This site poses a problem of mixed chemistry: aromatic and aliphatic side chains lie among arginines, lysines and carboxylates, so a binder has to cover nonpolar surface while accommodating charges of both signs. The target is a serine/threonine protein kinase from Myxococcia, possibly just one domain of it, and the design is a 63-residue minibinder. All structures and binding effects here are predicted, not measured.

Target sequence: MNRTILACLLALGLTTTACTHDFGVQVPKGFAAVHDGDRYDFRATDAEGVVIGVREKDNDPQGDLAFWSGAIDAKLRAAGYQAVAQKPTESRDGISGRQLRYRIDRGGRDHAFWVTVFVTQGHVVTVEAGGDLAFFAEKEKAIEASIASVSAS

Starting binder: MKESFSSLAKMSFEEFFKKFPDLLEEFLNSDDDDDIGEDDLFSDDGESWLDKMKKFLKKVLSQ

The predicted pose of the binder on its target:
Amino acid sequence: MNRTILACLLALGLTTTACTHDFGVQVPKGFAAVHDGDRYDFRATDAEGVVIGVREKDNDPQGDLAFWSGAIDAKLRAAGYQAVAQKPTESRDGISGRQLRYRIDRGGRDHAFWVTVFVTQGHVVTVEAGGDLAFFAEKEKAIEASIASVSAS
Amino acid sequence: MKESFSSLAKMSFEEFFKKFPDLLEEFLNSDDDDDIGEDDLFSDDGESWLDKMKKFLKKVLSQ
């Protein structure tokens, strides 16, 4: 039995019990969670190849939201991503964040790519989401709801 | 460690690299980052671009 399943049984005895941390992220509607090695703390995909991934890192070196979102933005622009929008956002636990939205041409097709960044004194949490532009557009509401479900502290 | 990172925490990315434009160029062209963004999201192996970026920044700030 998986340790996560065992922890759920011990806490309440069934599937709705709090498990050892899975980041609190809700799987977007129409997506299935995938098991990652150590690259993402949570990752999920839909049937059309749209992917969402969440990871938490130590805030080391210490930076604020403006620094980390600026660094991410600079790297993505240097890699050829076209900035579409930047939006303020808020995690489930009330942490202010910034959502960076991009578009990129991949083999003659437009792809959407979003990075949502939350920064606390202890952590930097990123939510990446990407896929073919048309398929991504169909899932934007579900992706936004999943992003809003992230616990960032 | 906290003291070595305090100036970064008080300064935006743009403010920091305006003072050190040569470091910005190195940051953007670092060899620890072949692909980032969607390619990293779809990948199953390799060190993440965020970890590589953090390592670079730690190295620069420890000088």
């Amino acid at each position: 039995m998986n340790r996560t399943i065992l922890a759920c049984l011990l806490a309440l005895g069934l599937t709705t019990t709090a498990c050892t941390h899975d980041f609190g992220v809700q799987v977007p509607k129409g997506f299935a969670a995938v098991h990652d090695g150590d690259r993402y703390d949570f990752r999920a995909t839909d049937a059309e190849g749209v992917v969402i991934g969440v990871r938490e890192k130590d805030n080391d070196p210490q930076g604020d939201l403006a620094f980390w979102s600026g660094a991410i933005d600079a790297k993505l622009r240097a890699a050829g991503y076209q900035a579409v929008a930047q939006k303020p956002t808020e995690s489930r636990d009330g942490i202010s964040g910034r959502q960076l939205r991009y578009r990129i041409d991949r083999g003659g097709r437009d792809h959407a790519f979003w990075v949502t960044v939350f920064v606390t004194q202890g952590h930097v949490v990123t939510v990446e989401a990407g896929g073919d532009l048309a398929f991504f557009a169909e899932k934007e509401k579900a992706i936004e709801a999943s992003i809003a479900s992230v616990s960032a502290s | 460690m906290k003291e070595s990172f305090s100036s970064l925490a008080k300064m935006s990315f743009e403010e920091f690299f305006k003072k050190f434009p040569d470091l910005l160029e190195e940051f953007l062209n670092s060899d620890d980052d072949d692909d980032i963004g969607e390619d990293d999201l779809f990948s199953d192996d390799g060190e993440s671009w965020l970890d590589k970026m953090k390592k670079f920044l730690k190295k620069v700030l420890s000088q």

Each round edits the best design so far, called the template.

## Round 1: D40S

The predicted effect of D40S on binding is favorable. In binder helix 3, D40 forms salt bridges with target R39 and R55 but also sits near the like charge of target E128. Serine gives up those bridges and hydrogen-bonds to target R39 and Y40, so a neutral hydroxyl probably suits this mixed-charge spot better. D40S joins the template.

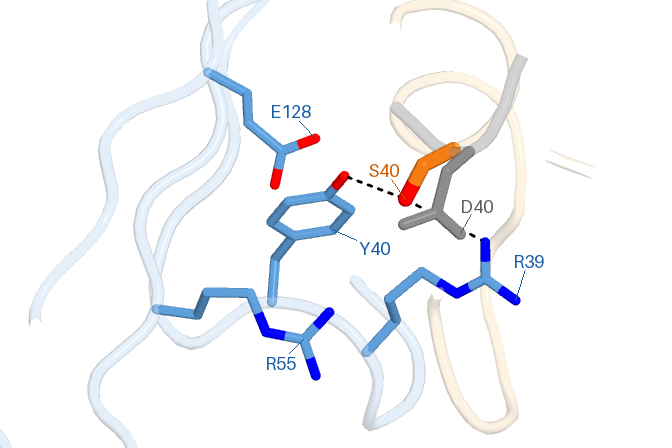
D40S, with the old side chain in gray, the new one in orange, and target R39, Y40, R55 and E128 in blue. Dashes in these pictures mark polar contacts in a single prediction; some don't hold up in repeat predictions, and the text doesn't count them.

## Round 2: A9G/K54M

All told, the A9G/K54M variant is predicted to bind more strongly. In binder helix 4, methionine keeps the lysine's packing against target K57 and W68, drops its hydrogen bonds to the backbone of target D58 and D60, and reaches target V124. Binder G9 grazes target Q62, G63 and D64, where alanine has no lasting contact. Better nonpolar packing is a plausible cause, but the edits are not separated. Both carry forward.

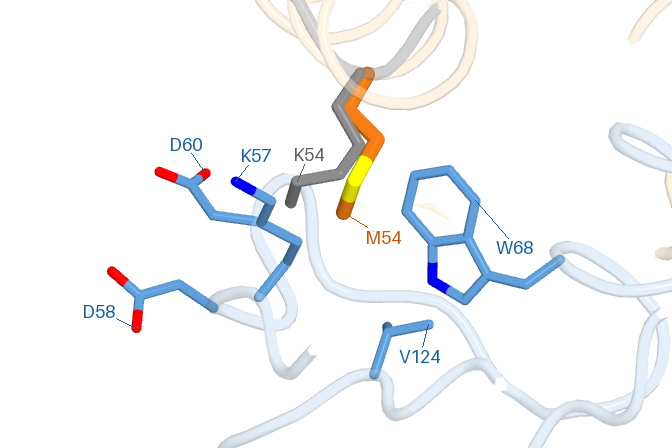
K54M with target K57, D58, D60, W68 and V124.

## Round 3: M11L/S40N

The M11L/S40N variant's predicted affinity sinks below the template's. Binder loop position 11 only brushes target D64 and F67 with either side chain. Binder N40 still bonds to target R39 but lacks the serine's side-chain hydrogen bond to target Y40, which may contribute to the loss. Neither edit is kept.

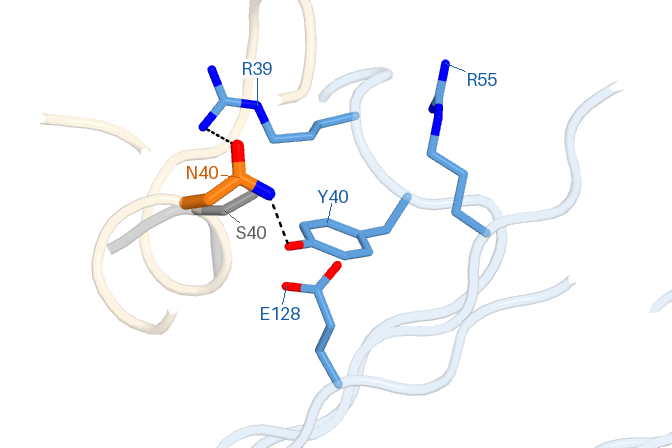
S40N with target R39, Y40, R55 and E128.

## Round 4: E38I/S48W

The modelled effect of E38I/S48W is detrimental. E38, in binder helix 3, makes a salt bridge with target R106 and hydrogen-bonds to target H111 and the G131 backbone. Isoleucine preserves the nearby packing but cannot make these polar links. At binder loop position 48, tryptophan trades a hydrogen bond to target R55 for packing against R55, K57 and T126. Either polar loss could matter, and the template stands.

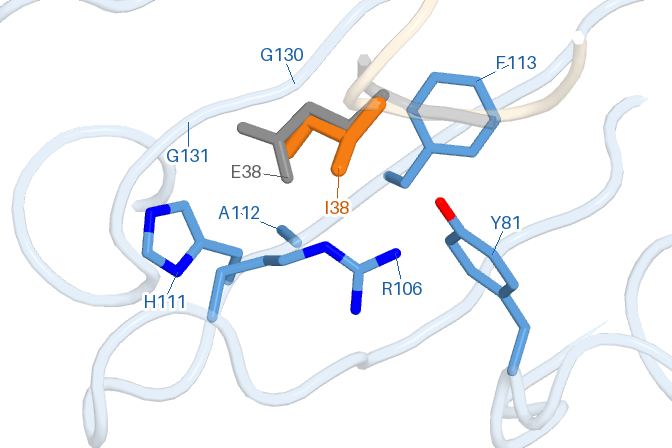
E38I with target Y81, R106, H111, F113, G130 and G131.

## Round 5: E38D/K58Q

Overall, E38D/K58Q is expected to bind more weakly. Aspartate retains the bridge to target R106, but the shorter side chain settles against target Y81 and loses H111, G130 and G131. In binder helix 4, Q58 replaces a salt bridge to target D60 with a hydrogen bond to its backbone. Shorter reach, lost charge or both may be responsible, and the pair is dropped.

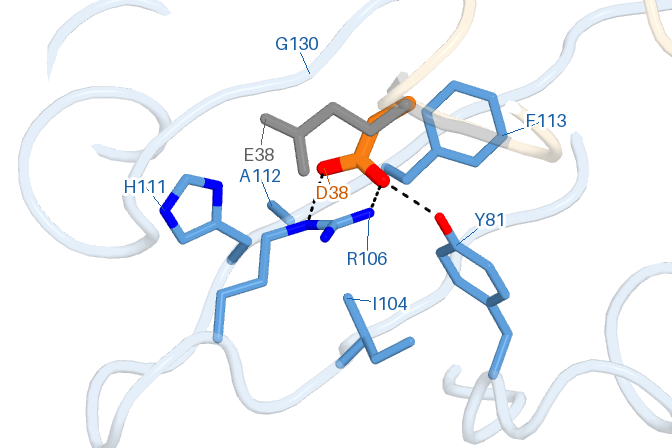
E38D with target Y81, R106, H111, F113 and G130.

## Round 6: E38L/F42K

The computed affinity of E38L/F42K stays about level with the template's. Leucine lies against target H111, F113 and G130 without the glutamate's polar side-chain links. Further along binder helix 3, K42 gives up the phenylalanine's contact with target V51 and bonds through its backbone to target R43. The contacts do not explain why these losses cost so little. The template is unchanged.

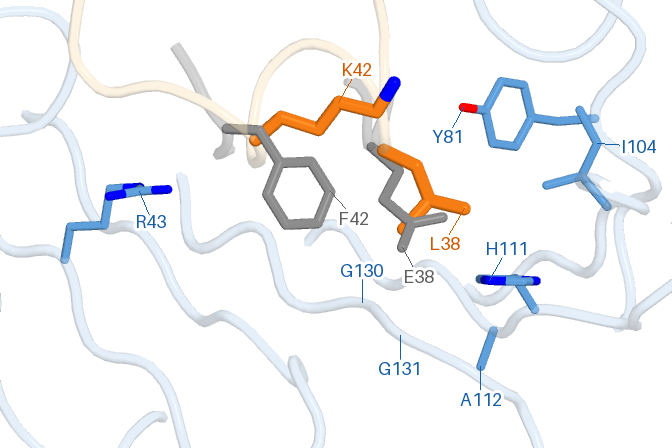
E38L/F42K with target R43, Y81, H111, G130 and G131.

## Round 7: E38L

On its own, E38L has a detrimental effect on predicted binding and is not kept. Leucine again preserves the packing while losing the links to target R106, H111 and G131, which suggests that the glutamate's carboxylate earns its place. Comparison with round 6 implies that F42K compensates in the leucine background, though its value alongside glutamate is unknown.

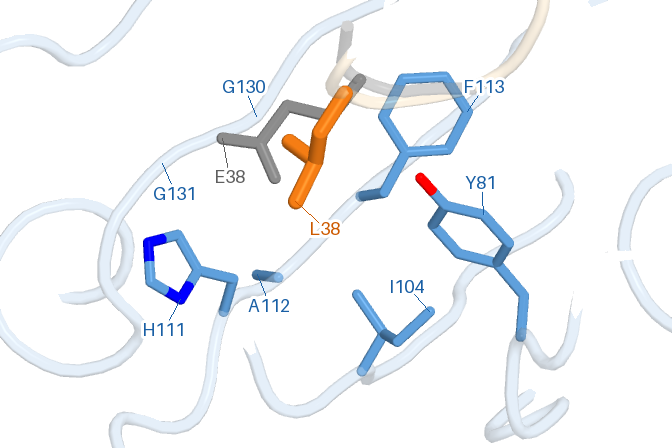
E38L with target Y81, H111, F113, G130 and G131.

## Round 8: G37L

On balance, the G37L variant binds more weakly in the prediction. G37, in the binder loop before helix 3, makes only glancing contact. Leucine adds packing against target Y81, R106, H111 and F113, but binder I36 leaves target K75 and A79, and binder D35 switches its salt bridge from target R39 to R106. The added bulk seems to displace the loop, and glycine stays.

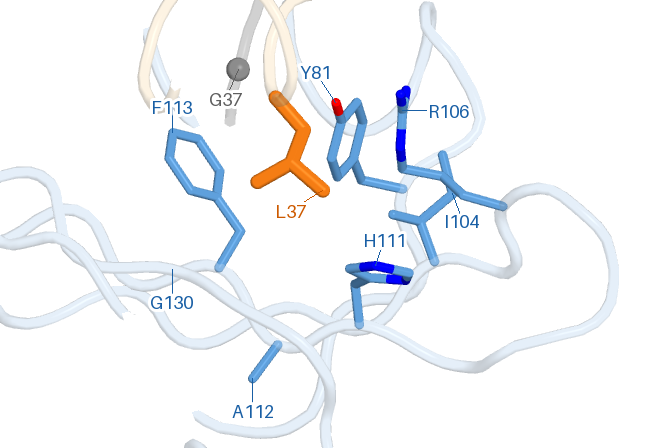
G37L with target Y81, R106, H111 and F113.

## Round 9: F13Y/D35Y

The modelled affinity of F13Y/D35Y falls below the template's. In binder helix 1, Y13 covers target F67, G70, A71 and A74 just as phenylalanine does, with no evident target partner for its hydroxyl. Binder loop residue Y35 loses the salt bridge to target R39 and finds no stable replacement. That is the more visible cost, although either edit could contribute. Both are discarded.

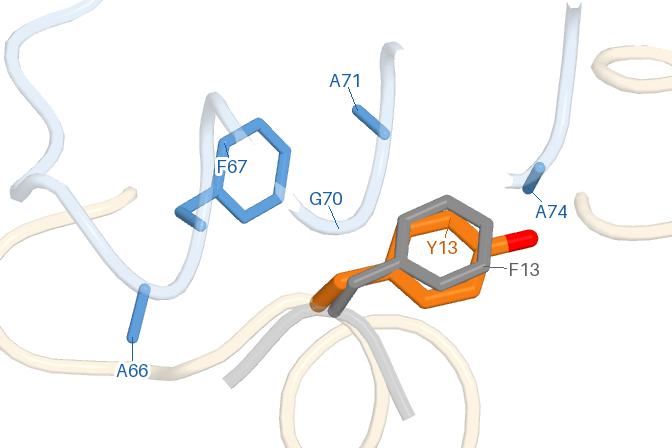
F13Y with target A66, F67, G70, A71 and A74.

## Round 10: G9R/S43E

The predicted effect of G9R/S43E is roughly neutral. Both positions lie in binder loops. Arginine skims target Q62, G63 and D64 as glycine does, while glutamate repeats the serine's packing against target R39 and backbone hydrogen bond to target R43. Neither new charge finds a salt bridge, which may explain the indifference. The template stands.

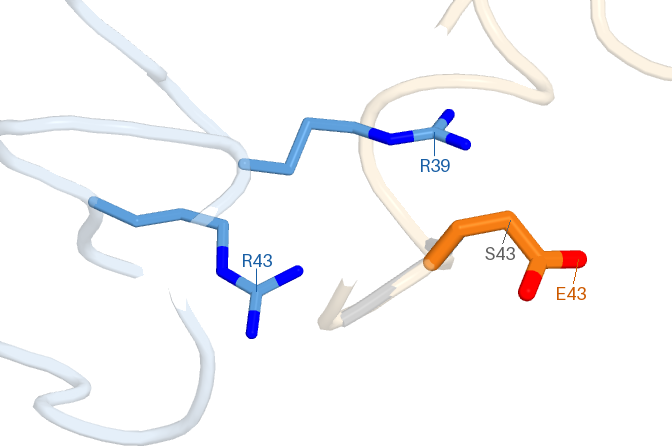
S43E with target R39 and R43.

## Round 11: S48N

All told, the S48N variant is expected to bind much like the template. Asparagine keeps this loop position's hydrogen bond to target R55 and adds one to target E128. Meanwhile binder L41 loses a backbone bond to target Y40, and binder L50 comes off R55. Gains and losses seem to cancel, and serine remains.

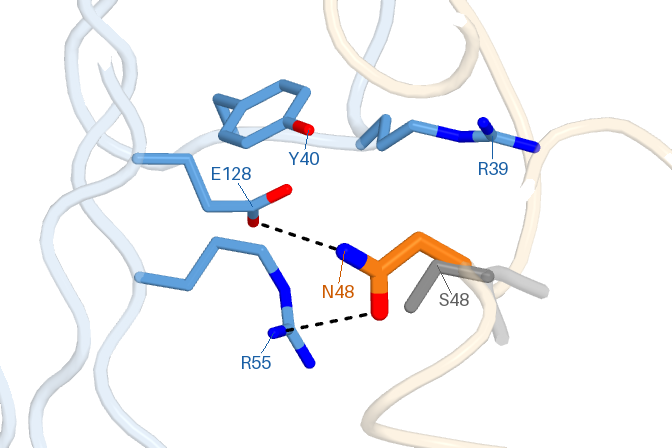
S48N with target R39, Y40, R55 and E128.

## Round 12: S43D

The S43D variant's computed affinity stays near the template's. The residue's backbone hydrogen bond moves from target R43 to R39, and binder D44 trades its salt bridge with R43 for contacts with target G37 and the R39 backbone. As in round 10, an acid here forms no salt bridge despite the nearby arginines. The edit is not adopted.

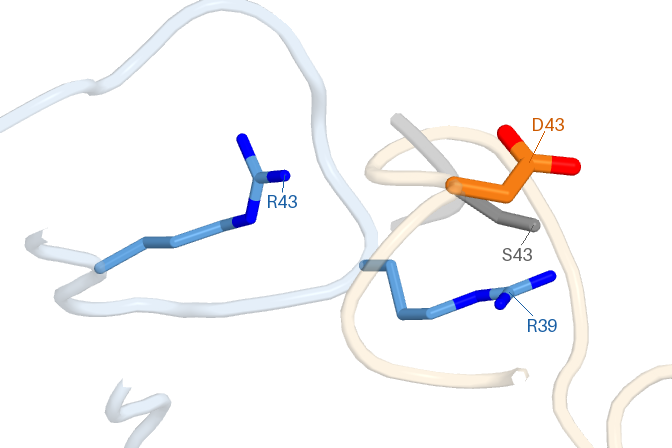
S43D with target R39 and R43.

## Round 13: F16I/G37I

F16I/G37I has a detrimental effect on modelled binding. In binder helix 1, I16 still contacts target F67. Binder I37 gains packing against target L76, A79, Y81 and F113, but binder D35 loses target R39 and binder I36 loses target K75. The resemblance to G37L suggests crowding of the loop, though F16I may share the blame. Neither carries forward.

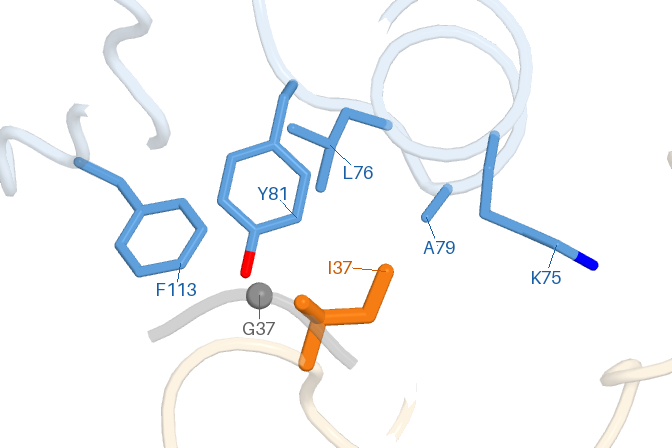
G37I with target K75, L76, A79, Y81 and F113.

## Round 14: F27W

The F27W variant is predicted to bind more weakly. In binder helix 2, tryptophan keeps the contacts with target A71 and K75 and extends to A74, while binder M53 loses its contact with K75. The larger ring may disturb how the binder's helices share this surface, although the contact changes are modest. Phenylalanine stays.

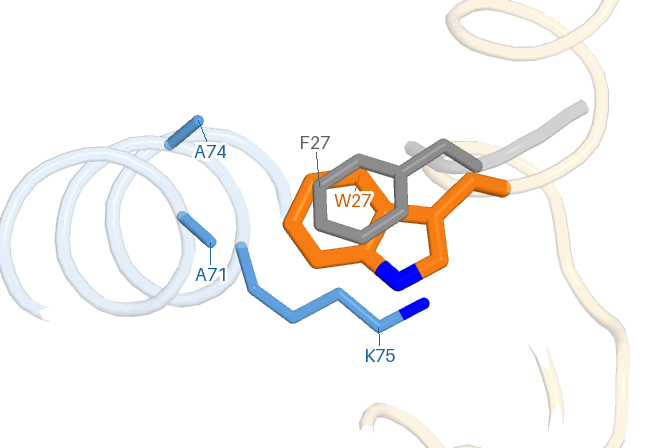
F27W with target A71, A74 and K75.

## Round 15: S6T/L61V

The expected affinity of S6T/L61V remains about level with the template's. At binder loop position 6, threonine loses the serine's faint contact with target P61 and Q62. In binder helix 4, valine rests against P61 as leucine does. These conservative changes appear to be tolerated, but neither is adopted.

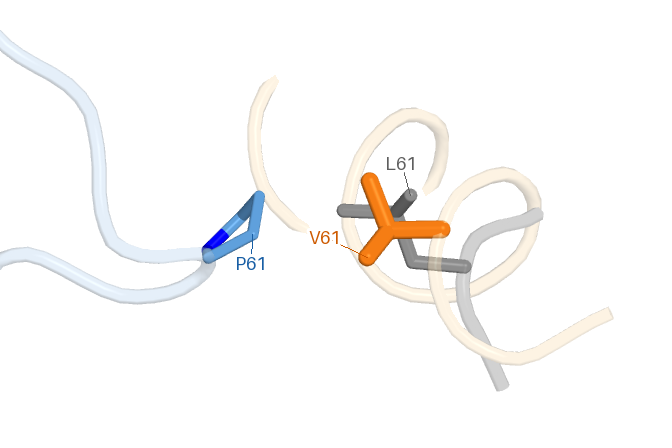
Binder edit L61V with target P61.

## Round 16: L41W

The computed effect of L41W on binding is detrimental. L41, in binder helix 3, nestles among target Y40, V51, F113, E128 and A129. Tryptophan adds side-chain hydrogen bonds to Y40 and E128 but loses the backbone bonds to target Y40 and R43, and binder E38 parts from target G130 and G131. The indole is probably too large to fit without disturbing its neighbors, and leucine is retained.

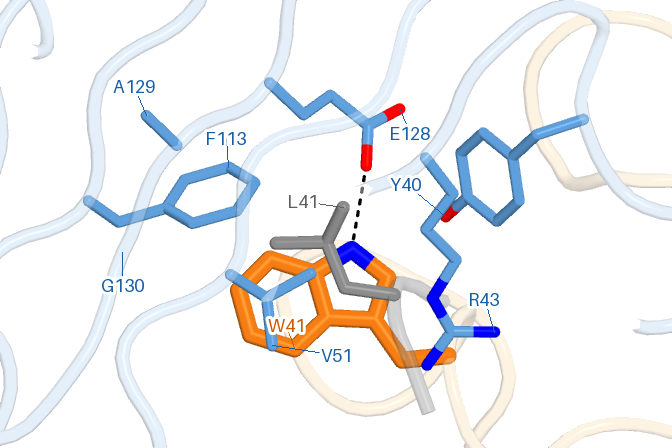
L41W with target Y40, R43, V51, F113, E128, A129 and G130.

## Round 17: E38I/M54K

Taken together, E38I/M54K is predicted to bind far more weakly. Isoleucine again removes the polar links to target R106, H111 and G131. Restoring lysine at binder position 54 recovers the bonds to the backbone of target D58 and D60 but forfeits contact with target V124. The large drop is consistent with losing useful interactions at separate patches, though their shares are unknown. Both edits are rejected.

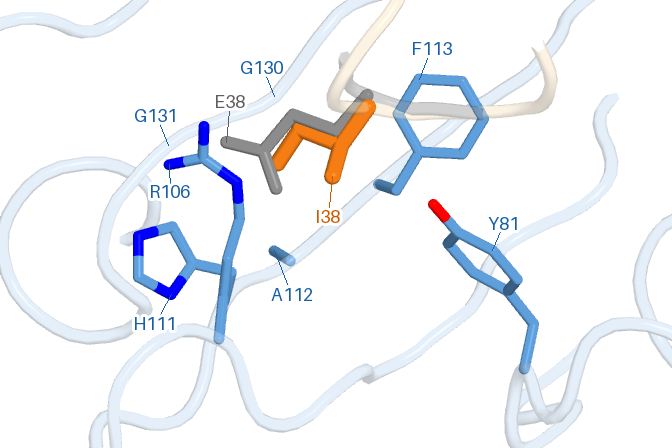
E38I with target Y81, R106, H111, F113, G130 and G131.

## Round 18: D45Q/L57V

The D45Q/L57V variant's predicted affinity rises above the template's. Binder loop residue D45 bonds to the backbone of target D38 but lies close to that residue's negative charge. Glutamine removes the like-charge pairing and bonds to the backbone of target D36 instead. In binder helix 4, V57 keeps the leucine's contacts with target P61, F67 and W68, and elsewhere binder W49 gains a hydrogen bond to target E128. Relief of repulsion is a plausible reason, but neither edit is tested alone. Both are kept.

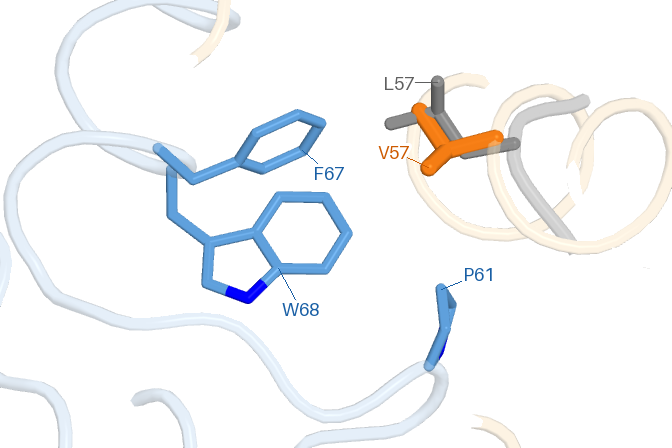
L57V with target P61, F67 and W68.

## What this target wants from a binder

The best design overall carries A9G/D40S/D45Q/K54M/L57V. It is predicted to bind far better than the starting design, and its interface is modelled with confidence.

Final binder: MKESFSSLGKMSFEEFFKKFPDLLEEFLNSDDDDDIGEDSLFSDQGESWLDKMMKFVKKVLSQ

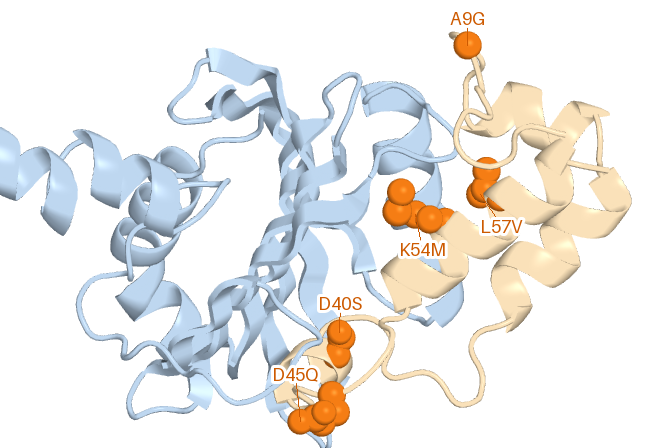
The final complex, with the target in pale blue, the binder in pale orange, and side chains that differ from the start as orange spheres.

The predictions favor nonpolar cover over the target's helix from F67 to A79, supplied by binder L8, F13, F16, F27, L28, I36, W49, L50, M53, M54 and V57. Aliphatic side chains serve at binder positions 57 and 61 beside target P61, and methionine at 54 extends the packing to target V124. Extra bulk is no sure gain, since phenylalanine at binder position 27 and leucine at 41 both outperform tryptophan.

Around binder helix 3, the predictions favor glycine at 37 over large aliphatic residues, and glutamate at 38, which has the charge and length to reach target R106, H111 and G131 together. A small neutral hydroxyl suits binder position 40, and a neutral amide appears to suit 45. The salt bridges from binder D35 to target R39 and from binder K58 to target D60 look worth keeping, although those positions, like 45, 54 and 57, change only in paired edits.

The predictions argue against stripping the carboxylate from binder position 38, adding bulk that displaces neighboring contacts, and placing an acid beside target E128 or, less certainly, target D38, even when an arginine is within reach.